The surface our binder covers is a mostly helical patch on an endonuclease domain-containing protein from Weeksellaceae. Acidic side chains sit toward either end, with a stretch of valine, isoleucine and tyrosine between them.

Here is the target: MLSEVLFWNQVRARTFHDIDFDRQRIIGNYIVDFYVKTLGLIIEIDGSSHDEKQVYDGIRQTYLESLGLKIFRITDFDVKNNLTLVMKELEDFIIENYRC

And here is our starting minibinder, 94 residues long: HLTPAEQAEKDKETVIAWLEALMPILMELRAMRKSGKATVKALKALRAKNLRVFQEKLAKVSDPEKRQKMINLYNLFDNLFIKLIKEAEAREAQ

Computed backbone of the complex, before any changes:
Amino acid sequence: MLSEVLFWNQVRARTFHDIDFDRQRIIGNYIVDFYVKTLGLIIEIDGSSHDEKQVYDGIRQTYLESLGLKIFRITDFDVKNNLTLVMKELEDFIIENYRC
Amino acid sequence: HLTPAEQAEKDKETVIAWLEALMPILMELRAMRKSGKATVKALKALRAKNLRVFQEKLAKVSDPEKRQKMINLYNLFDNLFIKLIKEAEAREAQ
Repeated sequence: MLSEVLFWNQVRARTFHDIDFDRQRIIGNYIVDFYVKTLGLIIEIDGSSHDEKQVYDGIRQTYLESLGLKIFRITDFDVKNNLTLVMKELEDFIIENYRC
Repeated sequence: HLTPAEQAEKDKETVIAWLEALMPILMELRAMRKSGKATVKALKALRAKNLRVFQEKLAKVSDPEKRQKMINLYNLFDNLFIKLIKEAEAREAQ
């Protein structure tokens, strides 16, 4: 997906605060878009939601959270149209949840 | 008697087992809808199965936060069943 490529270009090779991002990481029976092992943090780029997809995402999110992982969700639209803001929001999320 | 850490691990295992049981139910629902076989009768039977699995697993989880997350997810799924049954009732009334 284009949004995945755009986001990857912002974080690859530790260019985002010297943080190591993995792409398409398998966790249990799920593939996650991006994963930061040192933080236990998943980043998900969401498209449109349908009724069955909402239930599927709820199951998946509950599973990942049961492993102690946190999930940062962003929309495909925001990655394509507001990427600088997305990166600022990710920075703020990390500070709020990992830097006391 | 289990230690708090042992109980927390058992609760986690129960939630994971529940989620593993939910995925086939969701896939069965999807298959019904794609094949045009999401009748009122079939949807009610699957909804009853979903409730039974939830009640069995919830009874084994003691952590209030995990219990509340299970309840929230169950309600999300059950609301989908309620919607689909209402739609099927309308179709079958014609």

The binder meets this patch with its first and third helices. We try mutations on the best design so far, which I call the baseline. Every structure and verdict here comes from computation, with no affinity actually measured.

We begin in helix 1. Swapped into the baseline, K to S at position 12 makes no real difference to predicted binding. The lysine only grazes the target's S66 and L67, and the serine has no lasting contact, so there seems little to lose. We keep the starting design.

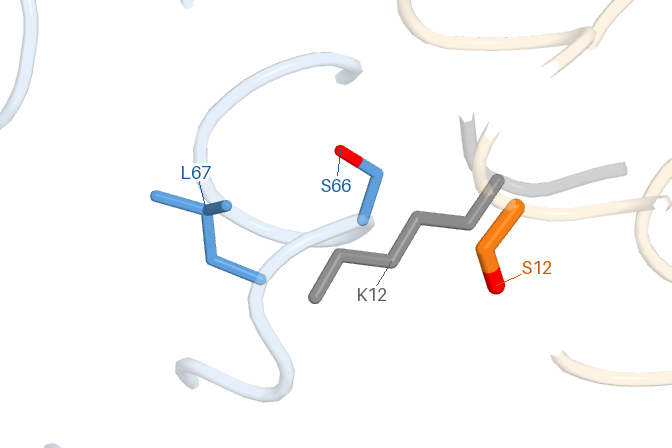
K to S at position 12 near target S66 and L67, with the old side chain gray, the new one orange and target residues blue. Only one of the repeated predictions is pictured each time, with dashes for its possible hydrogen bonds; the discussion ignores those that don't recur across predictions.

The bottom line on L to Y at position 26 is improved predicted binding. This helix 1 leucine rests against the target's V55 and Y56. Tyrosine keeps both contacts, reaches target E52 and hydrogen-bonds to its backbone. A ring with a polar tip plausibly suits this border between hydrophobic and acidic surface. Although some contacts disappear elsewhere, including the salt bridge from binder K69 to target E65, this becomes the baseline.

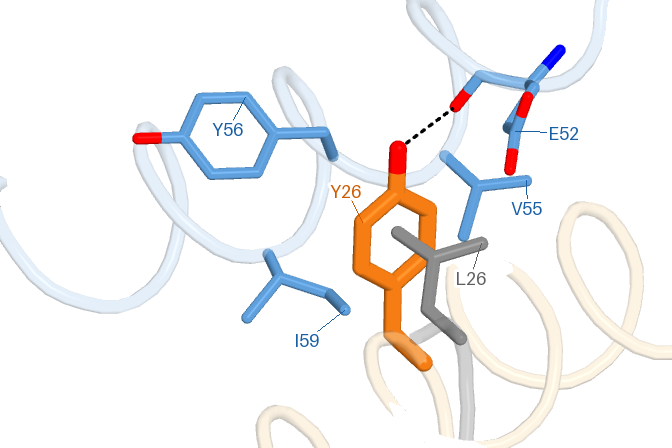
L to Y at position 26, with target E52, V55, Y56 and I59.

Over in helix 3, after L to T at position 73, the computed affinity is about the same. Leucine lies against target G58 and I59. Threonine gives up G58 but hydrogen-bonds to target T62, which looks like an even trade. The baseline keeps its leucine.

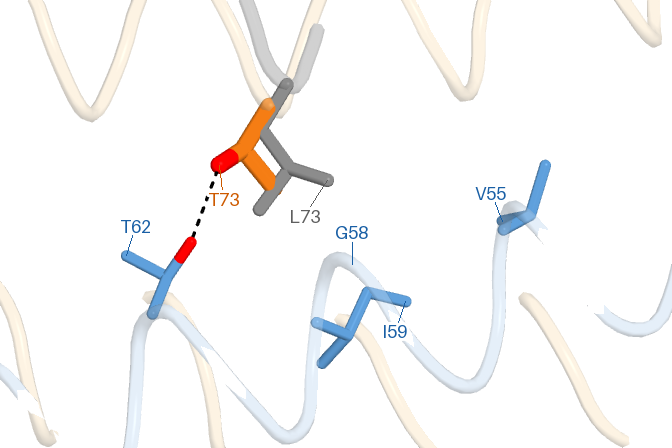
L to T at position 73, with target V55, G58, I59 and T62.

Predicted affinity following L to K at position 76 turns out essentially unchanged. Lysine preserves this helix 3 position's contact with target V55 and adds Q54, its long carbon chain presumably standing in for leucine. We don't carry it forward.

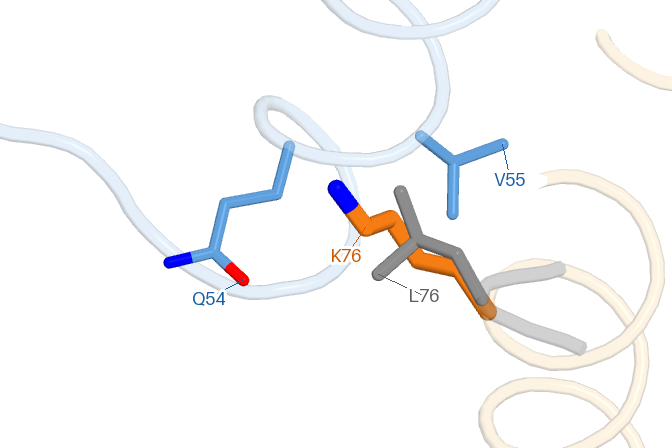
L to K at position 76, with target Q54 and V55.

The expected effect on affinity of Y to Q at position 26 is detrimental. Glutamine still touches target Y56, but loses V55, E52 and the backbone hydrogen bond. The binder's nearby L19 and M23 shed contacts too. Being able to hydrogen-bond is apparently not enough here, and tyrosine stays.

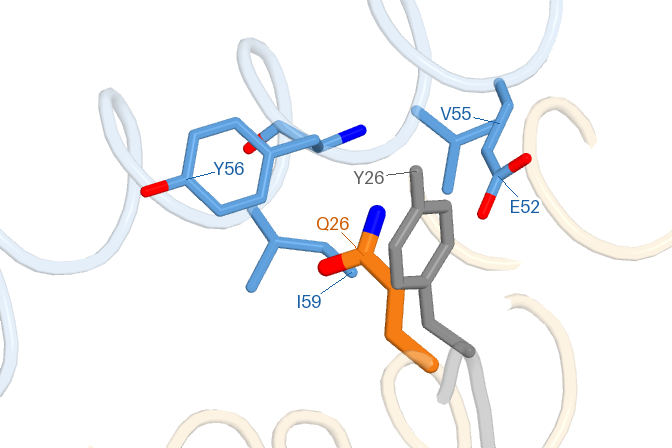
Y to Q at position 26, with target E52, V55, Y56 and I59.

With L to A at position 19, the binder is predicted to grip the target more tightly. This helix 1 leucine touches target I59, T62 and Y63, whereas alanine reaches only T62 and Y63. Yet contacts appear elsewhere: binder E20 meets target Y63, and binder L76 and L80 meet target Q54 and E52, respectively. Perhaps the smaller side chain lets both helices settle better. This is our new baseline.

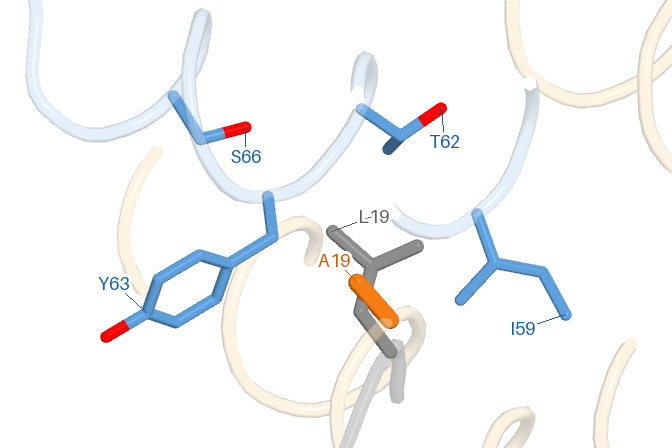
L to A at position 19, with target I59, T62, Y63 and S66.

Now take Y to F at position 26, L to R at position 73, L to F at position 76 and F to H at position 77. Swapped into the baseline together, they severely impair predicted binding. The original residues cover the target's hydrophobic middle, around V55 and I59. The mutant can't be placed reliably on the target, so we have no new contacts to interpret and can't blame any single mutation. We discard it.

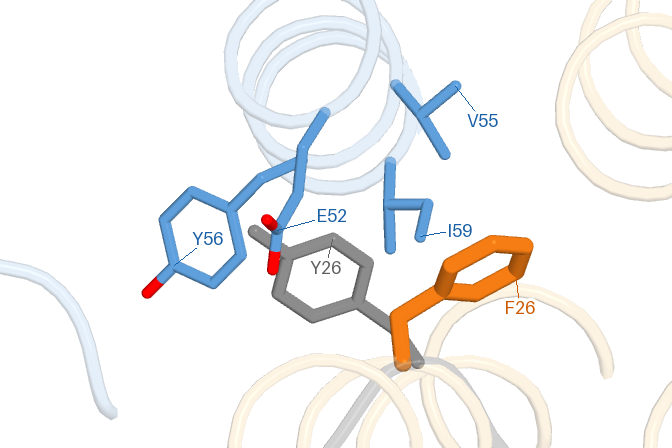
Y to F at position 26, with target E52, V55, Y56 and I59.

Another design combines L to I at position 22, Y to M at position 26, L to H at position 73 and K to R at position 83. Bottom line: poorer predicted binding. Binder I22 still touches target I59, R83 keeps the salt bridge to target D51, and H73 even adds hydrogen bonds to the target backbone. Methionine, however, loses target Y56 and the bond to the E52 backbone. That may be the cost, though this design doesn't isolate it. The baseline stands.

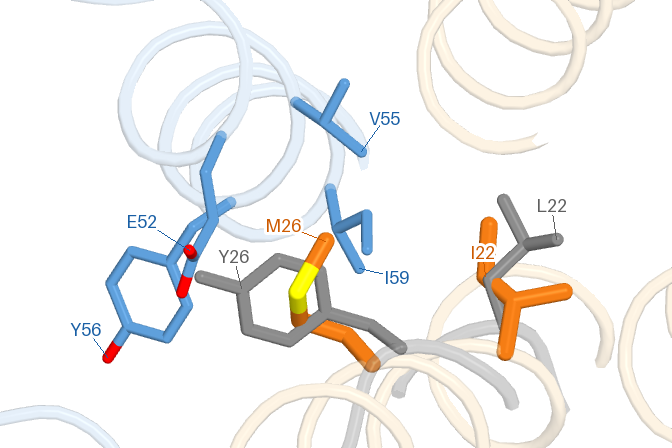
Y to M at position 26 and L to I at position 22, with target E52, V55, Y56 and I59.

After L to K at position 76, now with alanine at 19, the modelled affinity is again about the same. Both side chains lie against target Q54 and V55, so the charge seems to add nothing. Leucine stays.

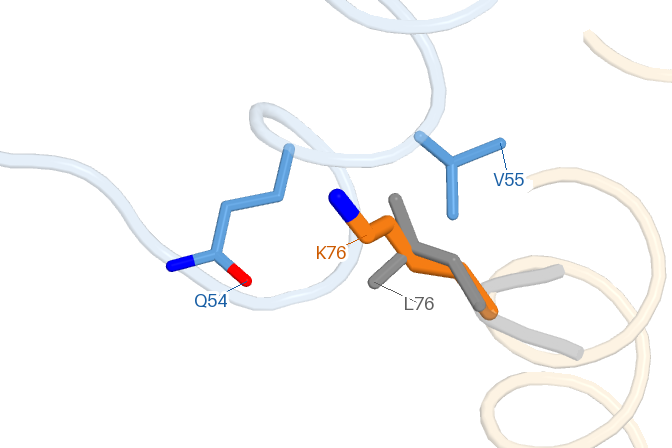
L to K at position 76, beside target Q54 and V55.

Computed affinity following E to D at position 20 comes out much as before. Glutamate in helix 1 leans on target Y63, while the shorter aspartate hardly reaches it. That contact seems dispensable, and we leave the baseline alone.

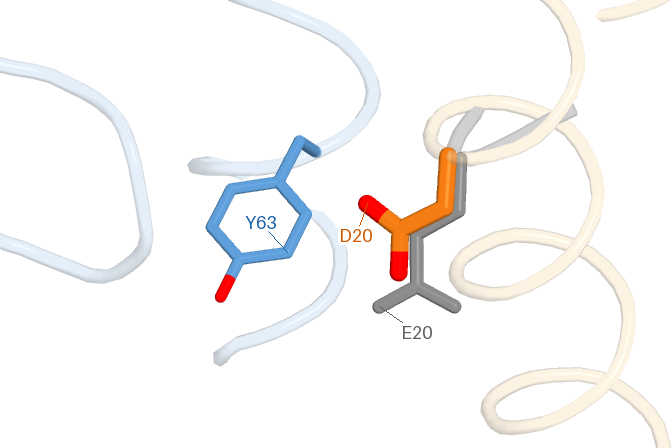
E to D at position 20, with target Y63.

The predicted effect of Y to L at position 26 is to weaken binding. Leucine retains target V55, Y56 and I59, but lets go of E52 and its backbone. Binder R30 and R33 gain salt bridges, apparently without making up the difference. We keep tyrosine.

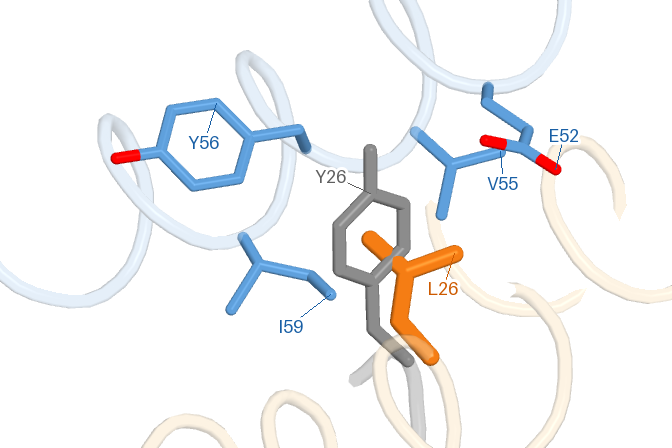
Y to L at position 26, with target E52, V55, Y56 and I59.

Now consider K to S at position 12, E to D at position 20, L to T at position 73 and L to Y at position 80. This form of the binder is expected to hold the target more tightly. In helix 3, Y80 keeps leucine's contacts with target D51, E52 and V55 and adds a hydrogen bond to E52. Binder T73 trades nonpolar contacts for a hydrogen bond to target T62, while S12 and D20 merely brush the surface. Binder K69 also regains its salt bridge.

It's tempting to credit Y80, since the other mutations each make little difference alone. But those comparisons use earlier baselines, and we haven't isolated Y80. All four go into the new baseline.

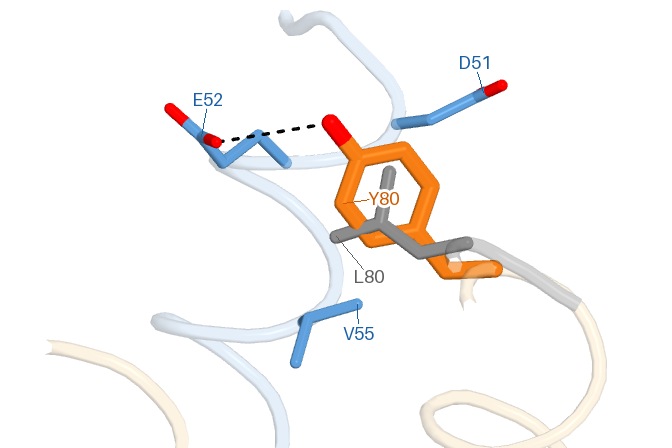
L to Y at position 80, with target D51, E52 and V55.

Introduced together, D to E at position 20, Y to L at position 26, E to K at position 65 and I to E at position 71 impair modelled binding. Binder E20 recovers its contact with target Y63, and binder positions 65 and 71, in helix 3, have no stable target contact before or after. Leucine again loses the backbone bond to target E52, and binder Y80 loses its bond to E52 as well. That echoes the single reversal at 26, though the other mutations may contribute. We adopt none of them.

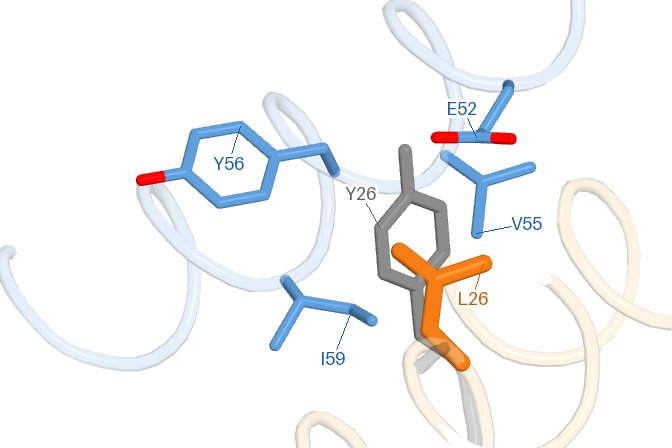
Y to L at position 26, beside target E52, V55, Y56 and I59.

The bottom line on W to F at position 18 is that predicted binding is practically unaffected. Either ring reaches from helix 1 to target T62, so the smaller one appears sufficient. The baseline retains tryptophan.

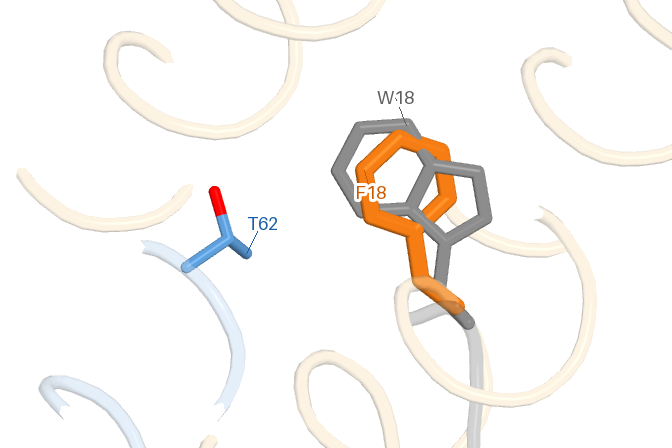
W to F at position 18, with target T62.

After A to W at position 19, the predicted affinity is far lower. Alanine sits against target Y63; with tryptophan, no trustworthy arrangement of the complex emerges. Crowding is only an inference, but it fits alanine also outperforming leucine here. Alanine stays.

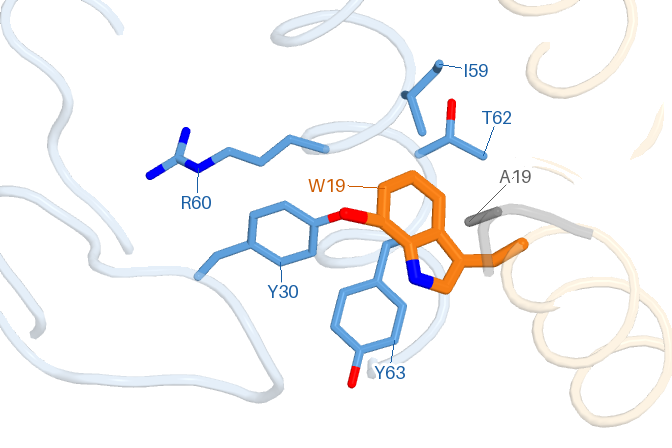
A to W at position 19, with target Y30, I59, R60, T62 and Y63.

Modelled affinity following L to Y at position 22 turns out far lower. Both side chains reach from helix 1 to target I59, but the surroundings change. Binder Y26 loses its backbone hydrogen bond, and binder L76 comes off target V55, even as binder T73 picks up target G58. The bulky ring may be shifting the whole fit, so we keep leucine.

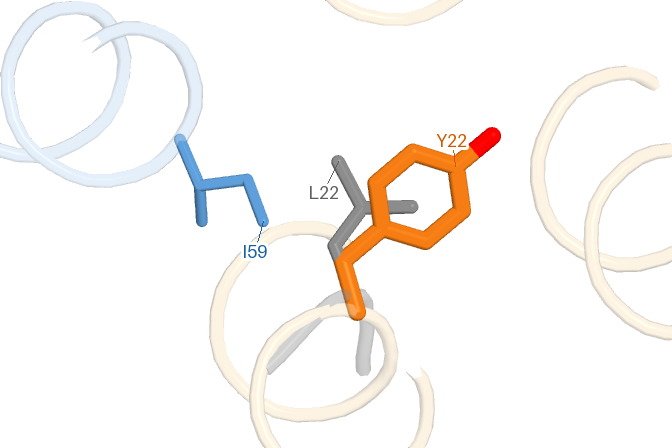
L to Y at position 22, with target I59.

Now combine V to A at position 15, Y to M at position 26, L to I at position 76 and Y to H at position 80. The expected effect on affinity is strongly detrimental. Alanine in helix 1 loosens the contact with target S66, while isoleucine keeps target V55 and adds Q54. Replacing the tyrosines removes their hydrogen bonds to target E52, and methionine also misses target Y56. Those losses are plausible causes, but we can't separate them. The baseline is unchanged.

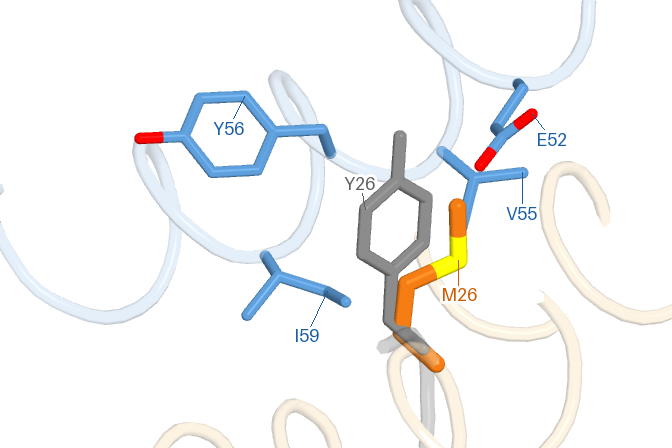
Y to M at position 26, with target E52, V55, Y56 and I59.

So our best design carries S12, A19, D20, Y26, T73 and Y80. It is predicted to bind far better than the start, and its interface is modelled with confidence.

Here is its sequence: HLTPAEQAEKDSETVIAWADALMPIYMELRAMRKSGKATVKALKALRAKNLRVFQEKLAKVSDPEKRQKMINTYNLFDNYFIKLIKEAEAREAQ

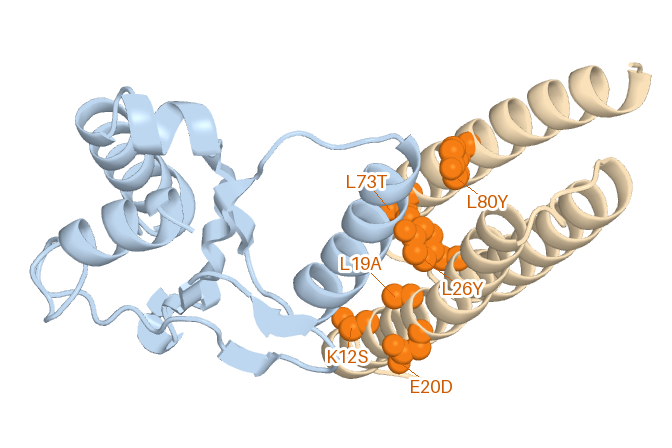
The final complex, with the target pale blue, the binder pale orange and side chains that differ from the start as orange spheres.

What does this target want from a binder? Most clearly, the predictions favor tyrosine at binder position 26, covering target V55, Y56 and I59 while hydrogen-bonding to the E52 backbone. They also favor a small residue at 19, against target Y63, and leucine over a bulky ring at 22, against target I59. Tyrosine at 80 and threonine at 73, bonding to target E52 and T62 respectively, are favored as part of a combination.

Around these, binder I16, M23 and F77 supply hydrophobic contact. Basic residues meet the acidic ends: binder R30 and R33 pair with target E52, binder K83 with target D51, and binder K69 with target E65. These roles come from the modelled structure, without single mutations to test them. Binder positions 12, 18, 20 and 76 tolerate the single substitutions we try.

The predictions warn against large aromatic side chains at 19 and 22, and against giving up the tyrosine at 26. They favor a binder that fits snugly over the target's hydrophobic middle, with polar groups placed to reach its acidic edge.